# Side-chain substitutions in a minibinder against a YopX domain protein

The binder covers a surface of the YopX protein domain-containing protein from Bacteroidales where loops meet strands and helical segments, and where nonpolar side chains lie among polar and charged ones.

Target sequence: MRKYKFRGKRLDNGEWVYGSLAETHGKLFIGIPTAPDNPVYMMDWHEVNPATLGQIAGQLDKTDIYEGDILIEPTVATIPLEVRYNEEQCAFCLIEHTHTEGPLLGTCPLGDMLRHYPFMKVAGNIHDNPEILSKWVQENRNKPKDKS

Starting sequence of the 64-residue helical minibinder: GYRPSAELDARFLALYREIHAIYEADPDAPESKREIERLLDQMTAIAREPNSPTQAQVIRLIRR

Folding the sequences together gives this model.
């Protein structure tokens, strides 16, 4: 069964919450059970910042991967890649952020990337760690375009 | 078609796993760096094949 799990930053404290998604009256909430011994029908709902909302996109070993996560391969390809939903393909894909070329990998499904690079790791996310991407872009801004 | 890509996938993964094994053993040794570069050349050649998987293109970004 496909996982239906979401995350978002709570508006009241800025901390991540993981659980079920509800949208009502233009607001987003993420719900978790109120206690382990309570009926599963009782949820603790937290309003979240819509800009931080992310759906679970996959799994790497024992780590869940969410929309907005930044993946890096530590040995052969150190380029940071953003997990982003591609609406035209109806799939989560990996986006590279070089300013000199458009997204190279925007059309490659996440699952195929994880199969080809089984040692990829979650390095952070675009909400907590935007510097991972901006530093990569800055360091590669003046790269020569001599080989494709 | 895609059938040549399946064979290229297997070769790509084999090279990648070999690089990772060298890296885990002694990434700073001159011999390790030379062998990793040789294996990267082969992975790059796979990424440039007409029927290579799109995801192999990532290697091209570090080899320009």
């Amino acid at each position: 069964m496909r996982k239906y799990k979401f995350r978002g930053k709570r508006l009241d404290n800025g901390e991540w919450v993981y659980g079920s998604l509800a949208e009502t009256h233009g607001k987003l909430f993420i719900g978790i059970p109120t206690a382990p011994d309570n009926p599963v029908y009782m949820m603790d709902w937290h309003e979240v910042n819509p800009a931080t909302l992310g759906q679970i996109a996959g799994q790497l070993d024992k780590t869940d991967i969410y929309e907005g996560d930044i993946l890096i391969e530590p040995t052969v390809a150190t380029i940071p890649l953003e997990v982003r939903y591609n609406e035209e393909q109806c799939a989560f894909c990996l986006i590279e952020h070089t300013h000199t070329e458009g997204p190279l990998l925007g059309t490659c499904p996440l699952g195929d990337m994880l199969r080809h690079y089984p040692f990829m790791k979650v390095a952070g996310n675009i909400h907590d760690n935007p510097e991972i991407l901006s530093k990569w872009v800055q360091e590669n801004r003046n790269k020569p375009k001599d080989k494709s | 078609g895609y059938r040549p890509s399946a064979e290229l996938d297997a070769r790509f993964l084999a090279l990648y796993r070999e690089i990772h094994a060298i890296y885990e053993a002694d990434p700073d040794a001159p011999e390790s760096k030379r062998e990793i570069e040789r294996l990267l050349d082969q992975m790059t050649a796979i990424a440039r094949e007409p029927n290579s998987p799109t995801q192999a293109q990532v290697i091209r970004l570090i080899r320009r």

All structures, and all judgments of whether binding strengthens, weakens or holds, are computed rather than measured. Each variant is built on and compared with the reference, the best design so far, and its substitutions are kept only if it ranks better. Substituted positions always belong to the binder.

## His20→Arg

His20 lies in helix 1 and has no assignable contacts, because the starting design lacks a reliable pose. With arginine, the design ranks worse. Its placement is also uncertain, so no structural cause can be given.

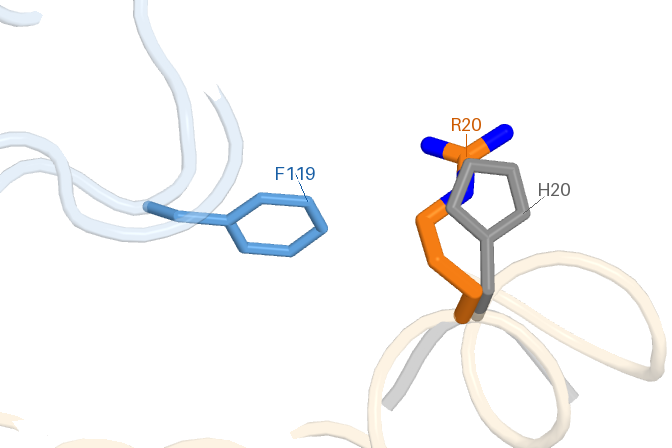
His20→Arg near target Phe119, with the old binder superposed on the new pose; in close-ups, old side chains are gray, new ones orange and target residues blue. Dashes in these pictures mark polar contacts in a single prediction; the text goes by what most predictions agree on, which may be fewer bonds.

## Arg60→Lys

Arg60, in helix 3, likewise has no dependable partners. The lysine variant scores below the reference. The positive charge is preserved, and the still unsettled pose offers no explanation.

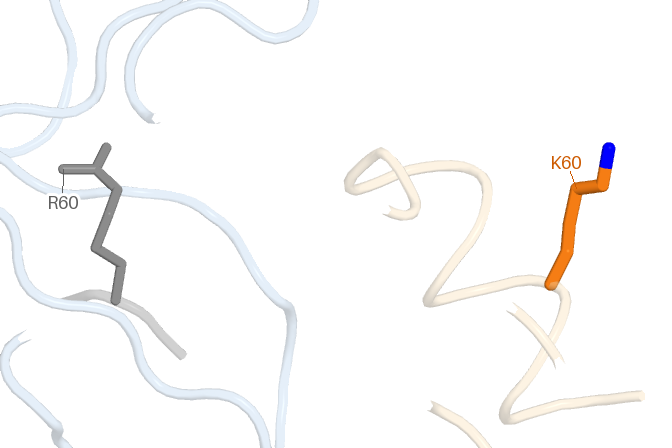
Arg60→Lys, with the old binder overlaid on the new pose and no target residue near enough to show.

## Gln57→Met

Gln57 is another helix 3 residue whose contacts are undefined. The modelled interface improves with methionine, and this variant becomes the reference. Met57 rests against target Met113, suggesting that a flexible, nonpolar chain suits this spot better than an amide.

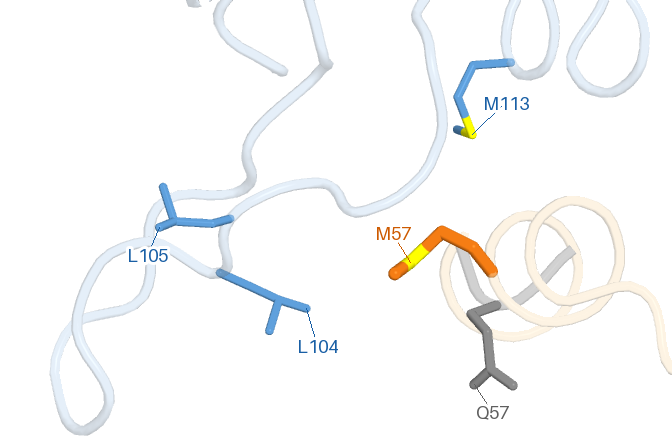
Gln57→Met with target Leu104, Leu105 and Met113.

## Phe12→Trp and Tyr23→Phe

In helix 1, Phe12 lies against target His116, and Tyr23 against target Thr75 and Val76. The double variant ranks far better, and both substitutions are kept. Trp12 still packs on His116 and adds a hydrogen bond to its backbone, which phenylalanine's ring cannot make. Phe23 retains both partners without the hydroxyl. The new bond plausibly helps, but neither substitution is tested alone.

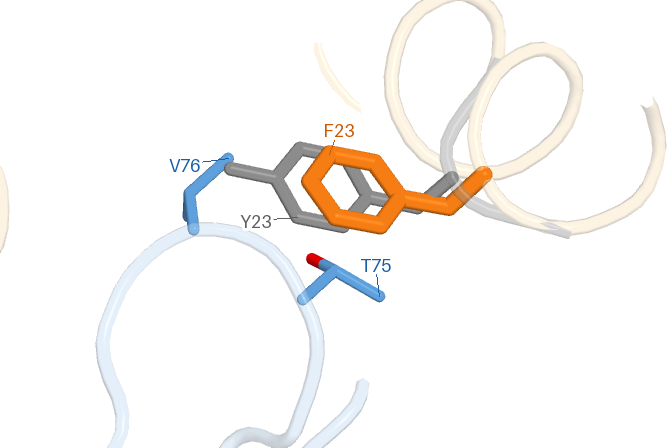
Tyr23→Phe beside target Thr75 and Val76, with the old binder superposed on the new pose.

## Glu24→Lys and Val58→Ile

Glu24 in helix 1 has no lasting target contact, while Val58 in helix 3 touches target Met113, His116 and Tyr117. The modelled interface deteriorates sharply. Lys24 finds no partner. Ile58 keeps His116 and hydrogen-bonds to Tyr117 through the backbone, but both it and binder Thr54 lose Met113. Helix 3 may have shifted, though the responsible substitution is unclear.

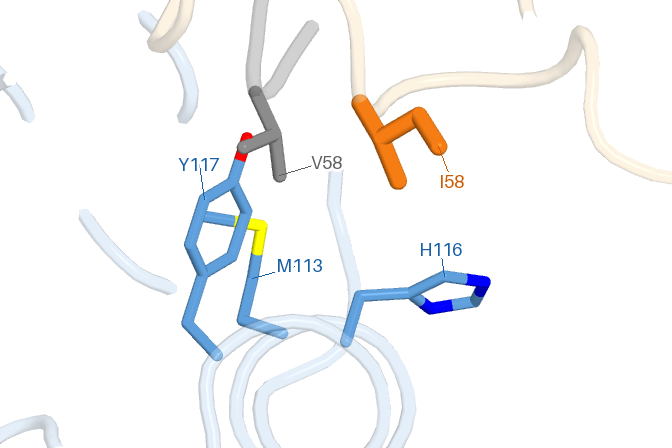
Val58→Ile among target Met113, His116 and Tyr117.

## Glu24→Lys

Here Glu24, still without a steady partner, is replaced alone. The variant ranks worse, though less severely than the pair. Lys24 stays clear of the target, yet binder Tyr16 and Thr54 again lose target Val76 and Met113, respectively. Any effect of the charge reversal appears indirect.

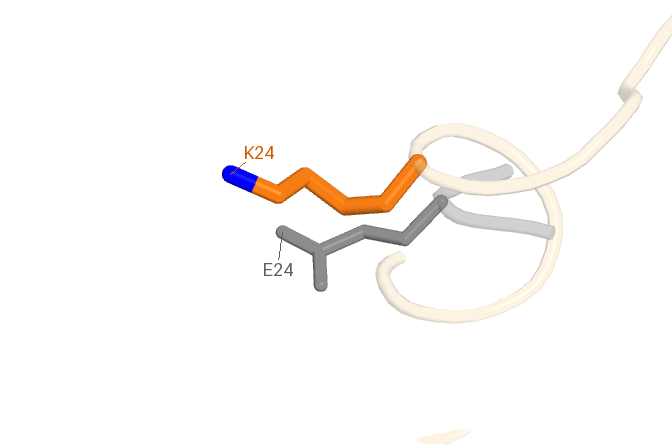
Glu24→Lys, with no target residue close enough to draw.

## Pro50→Gln

Pro50 sits in helix 2 and makes no persistent target contact. Glutamine scores above the reference and is carried forward. It has no partner either, but binder Tyr16 and His20 gain hydrogen bonds to target Glu73 and Thr75, respectively, and binder Arg17 meets target Phe119. Removing proline's backbone constraint may let the helices settle differently.

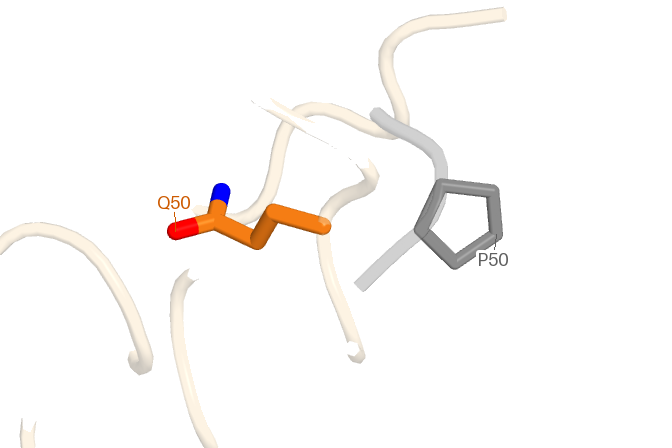
Pro50→Gln, with the old binder overlaid on the new pose and no target residue within drawing range.

## Leu13→Ile and Phe23→Leu

Along helix 1, Leu13 contacts target Pro118, and Phe23 covers target Thr75 and Val76. Together the substitutions rank worse. Both new residues keep these partners, while binder Met57 loses target Cys108. Isoleucine's lower helix propensity or the missing ring could be responsible, but the contacts do not decide the matter.

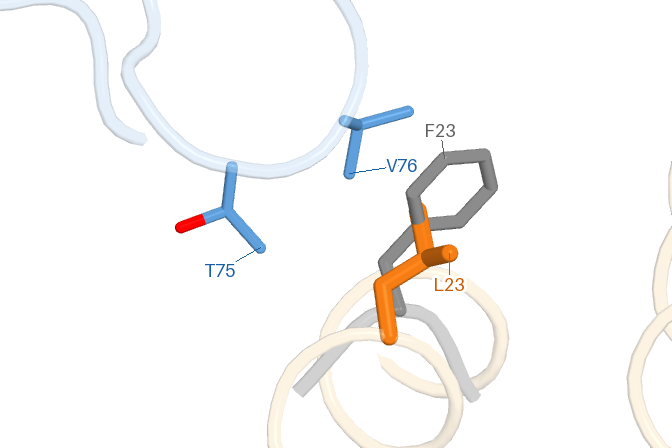
Phe23→Leu against target Thr75 and Val76.

## Trp12→Asn and Phe23→Met

Trp12 packs on target His116 and bonds to its backbone, while Phe23 spans target Thr75 and Val76. This variant scores far below the reference. Asn12 has no stable contact, and Met23 keeps only Val76. Asparagine can donate hydrogen bonds but is probably too short here, and the cost cannot be divided between the two lost rings.

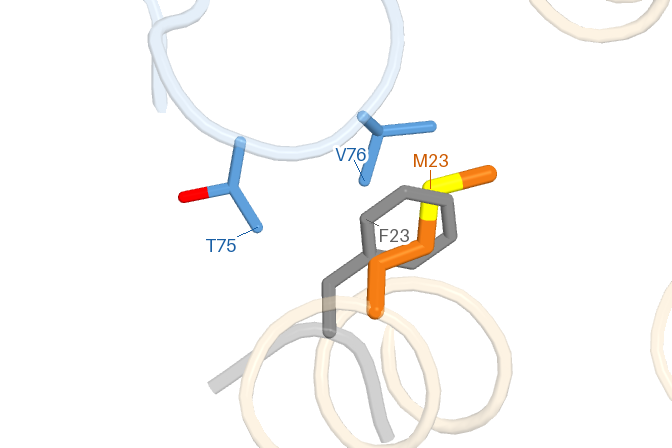
Phe23→Met near target Thr75 and Val76.

## Gly1→Ser and Asn51→Asp

Gly1 and Asn51 are loop residues with no regular target contact. The modelled interface improves, and the reference acquires both substitutions. Neither new residue engages the target, but binder Tyr2 now packs on target His116, and binder Arg64 on target Glu96. The contacts do not reveal how either substitution draws in the chain ends.

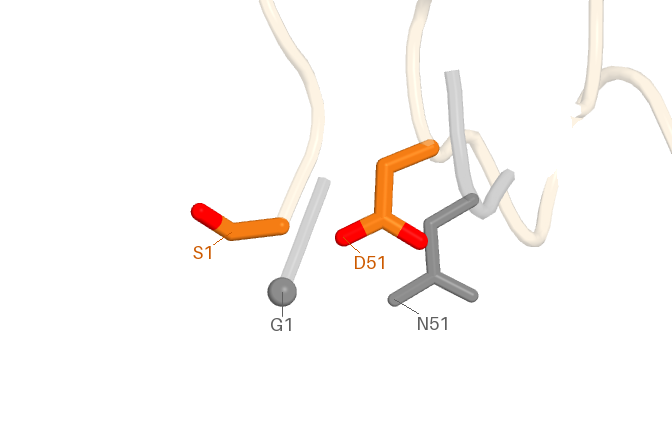
Gly1→Ser and Asn51→Asp, with no target residue near enough to appear.

## Glu24→Lys and Val58→Ile on the updated reference

Glu24 now grazes target Thr75, and Val58 contacts target Met113, His116 and Tyr117. This time the pair ranks about level with the reference, which is retained. Lys24 packs on Thr75, and Ile58 keeps all of valine's partners. The earlier penalty thus seems to depend on the rest of the binder.

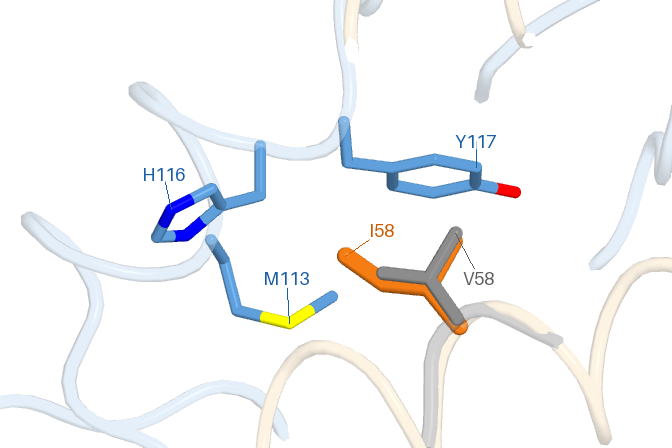
Val58→Ile beside target Met113, His116 and Tyr117.

## Phe23→His and Met57→Ser

Phe23 rests on target Thr75 and Val76, and Met57 now lies against target Leu105 and Cys108. The resulting design ranks worse. His23 preserves the packing and adds a hydrogen bond to the Val76 backbone, whereas Ser57 only brushes Cys108. Lost nonpolar bulk at position 57 is a plausible cause, although histidine may contribute.

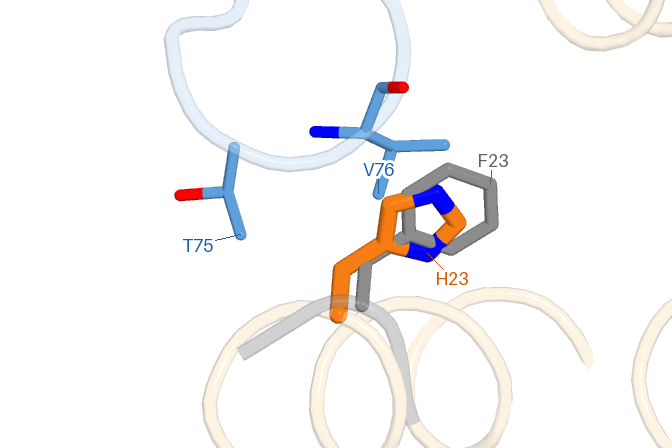
Phe23→His with target Thr75 and Val76.

## Gln55→His

Gln55, in helix 3, both packs on and hydrogen-bonds to target His116. With histidine, the modelled interface deteriorates greatly. His55 keeps the packing but not the bond, and binder Tyr2 also loses His116. A rigid imidazole probably cannot place its polar atoms where glutamine's flexible amide does. A new salt bridge from binder Arg60 to target Glu96 does not compensate.

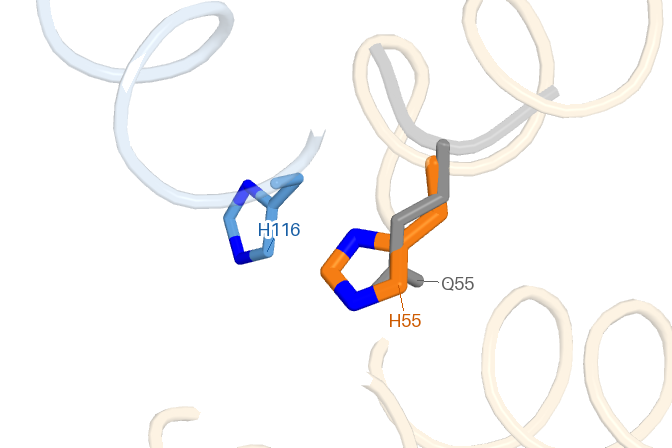
Gln55→His next to target His116.

## Tyr16→Phe and Phe23→Met

Tyr16, in helix 1, hydrogen-bonds to target Glu73 and packs against Val76, Tyr117, Pro118 and Phe119. Phe23 touches target Thr75 and Val76. The pair scores below the reference. Phe16 retains the packing but lacks a hydroxyl for Glu73, and Met23 again misses Thr75. Either loss could account for the result.

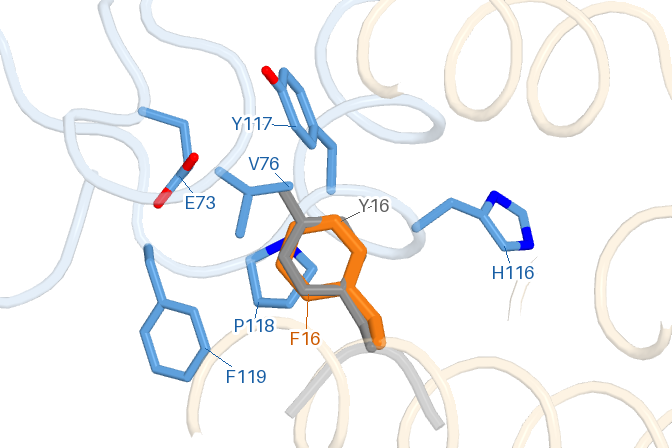
Tyr16→Phe amid target Glu73, Val76, His116, Tyr117, Pro118 and Phe119.

## Ile19→Val

Ile19 extends from helix 1 onto target Val76. The valine variant ranks worse. Val19 scarcely reaches Val76, and binder Tyr16 loses both that residue and its bond to target Glu73. Isoleucine's extra carbon appears to support the neighboring contacts as well as its own.

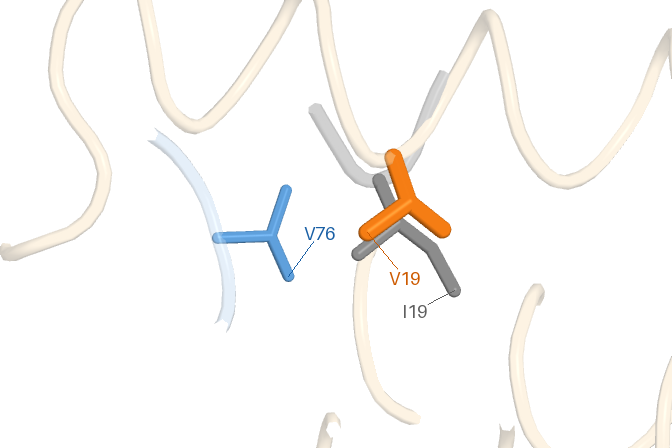
Ile19→Val facing target Val76.

## Leu61→Ala

Leu61, in helix 3, sits against target Ile79, Leu105 and Tyr117. The modelled interface deteriorates with alanine. Ala61 only skims target Ala77, Ile79 and Tyr117, and binder Val58 and Arg64 also lose contacts. A methyl group likely leaves this hydrophobic patch underfilled.

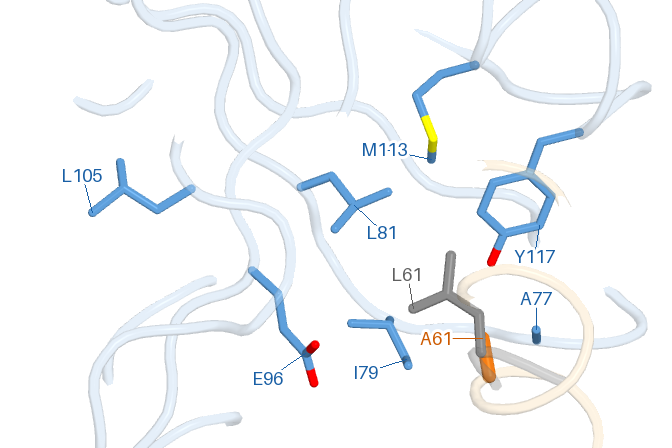
Leu61→Ala with surrounding target residues, including Ala77, Ile79, Leu105 and Tyr117.

## Ile19→Thr and Ile62→Tyr

Ile19 in helix 1 and Ile62 in helix 3 both touch target Val76. Replacing them ranks far worse. Thr19 has no steady contact, Tyr62 stays on Val76, and binder Tyr16 loses it. As with valine, shortening position 19 seems to loosen this cluster, though threonine's polarity or tyrosine's bulk may add to the cost.

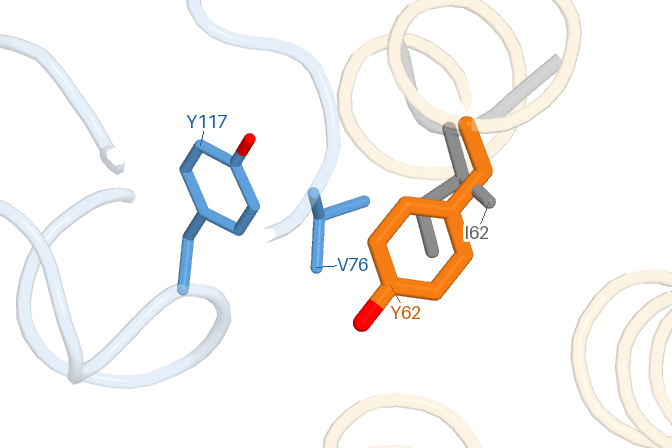
Ile62→Tyr near target Val76 and Tyr117.

## Glu24→Lys and Thr54→Ala

Glu24 lightly touches target Thr75, while Thr54 in helix 3 contacts target Asp112, Met113 and His116. The variant scores above the reference, and both substitutions are adopted. Lys24 packs on Thr75, and Ala54 keeps only Asp112. Binder Tyr2 gains target Arg115, and binder Met57 trades target Leu105 for Leu81 and Gly106. Small, helix-favoring alanine may let helix 3 reseat, but its contribution cannot be separated from lysine's.

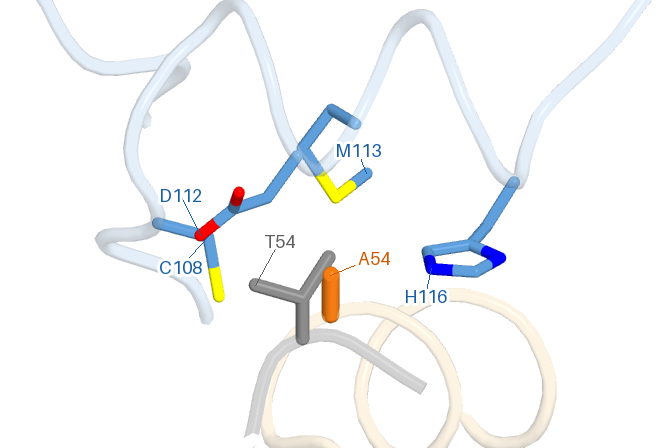
Thr54→Ala with target Cys108, Asp112, Met113 and His116.

## The final design and the target's preferences

This last variant is the best overall. It ranks far better than the start and has a confidently predicted interface. It carries Gly1→Ser, Phe12→Trp, Tyr23→Phe, Glu24→Lys, Pro50→Gln, Asn51→Asp, Thr54→Ala and Gln57→Met.

Final sequence: SYRPSAELDARWLALYREIHAIFKADPDAPESKREIERLLDQMTAIAREQDSPAQAMVIRLIRR

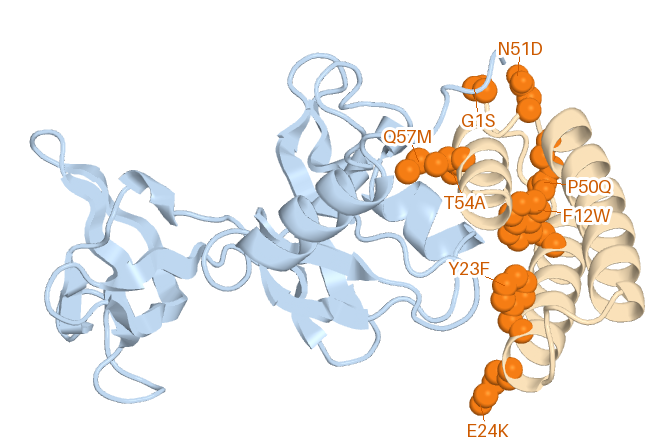
The final complex, with the target pale blue, the binder pale orange and side chains that differ from the start as orange spheres.

The predictions favor nonpolar coverage by helices 1 and 3, supported by specific hydrogen bonds. Around target Thr75 and Val76, they favor binder Ile19, together with Phe23 and Ile62, which were varied only in combinations. The target patch of Ile79, Leu81, Cys108, Met113 and Tyr117 suits long hydrophobic side chains, supplied by binder Met57 and Leu61.

Target His116 is best served by hydrogen bonds from binder Gln55 and, probably, Trp12. Binder Tyr16 appears useful for both its ring and its hydroxyl, which reaches target Glu73. Peripheral positions also matter in the models: glutamine is preferred to proline at 50, while the effect of lysine at 24 depends on context.

The predictions disfavor shortening positions 19, 57 or 61, replacing the amide at 55 with histidine, and giving up core packing for an extra polar contact elsewhere.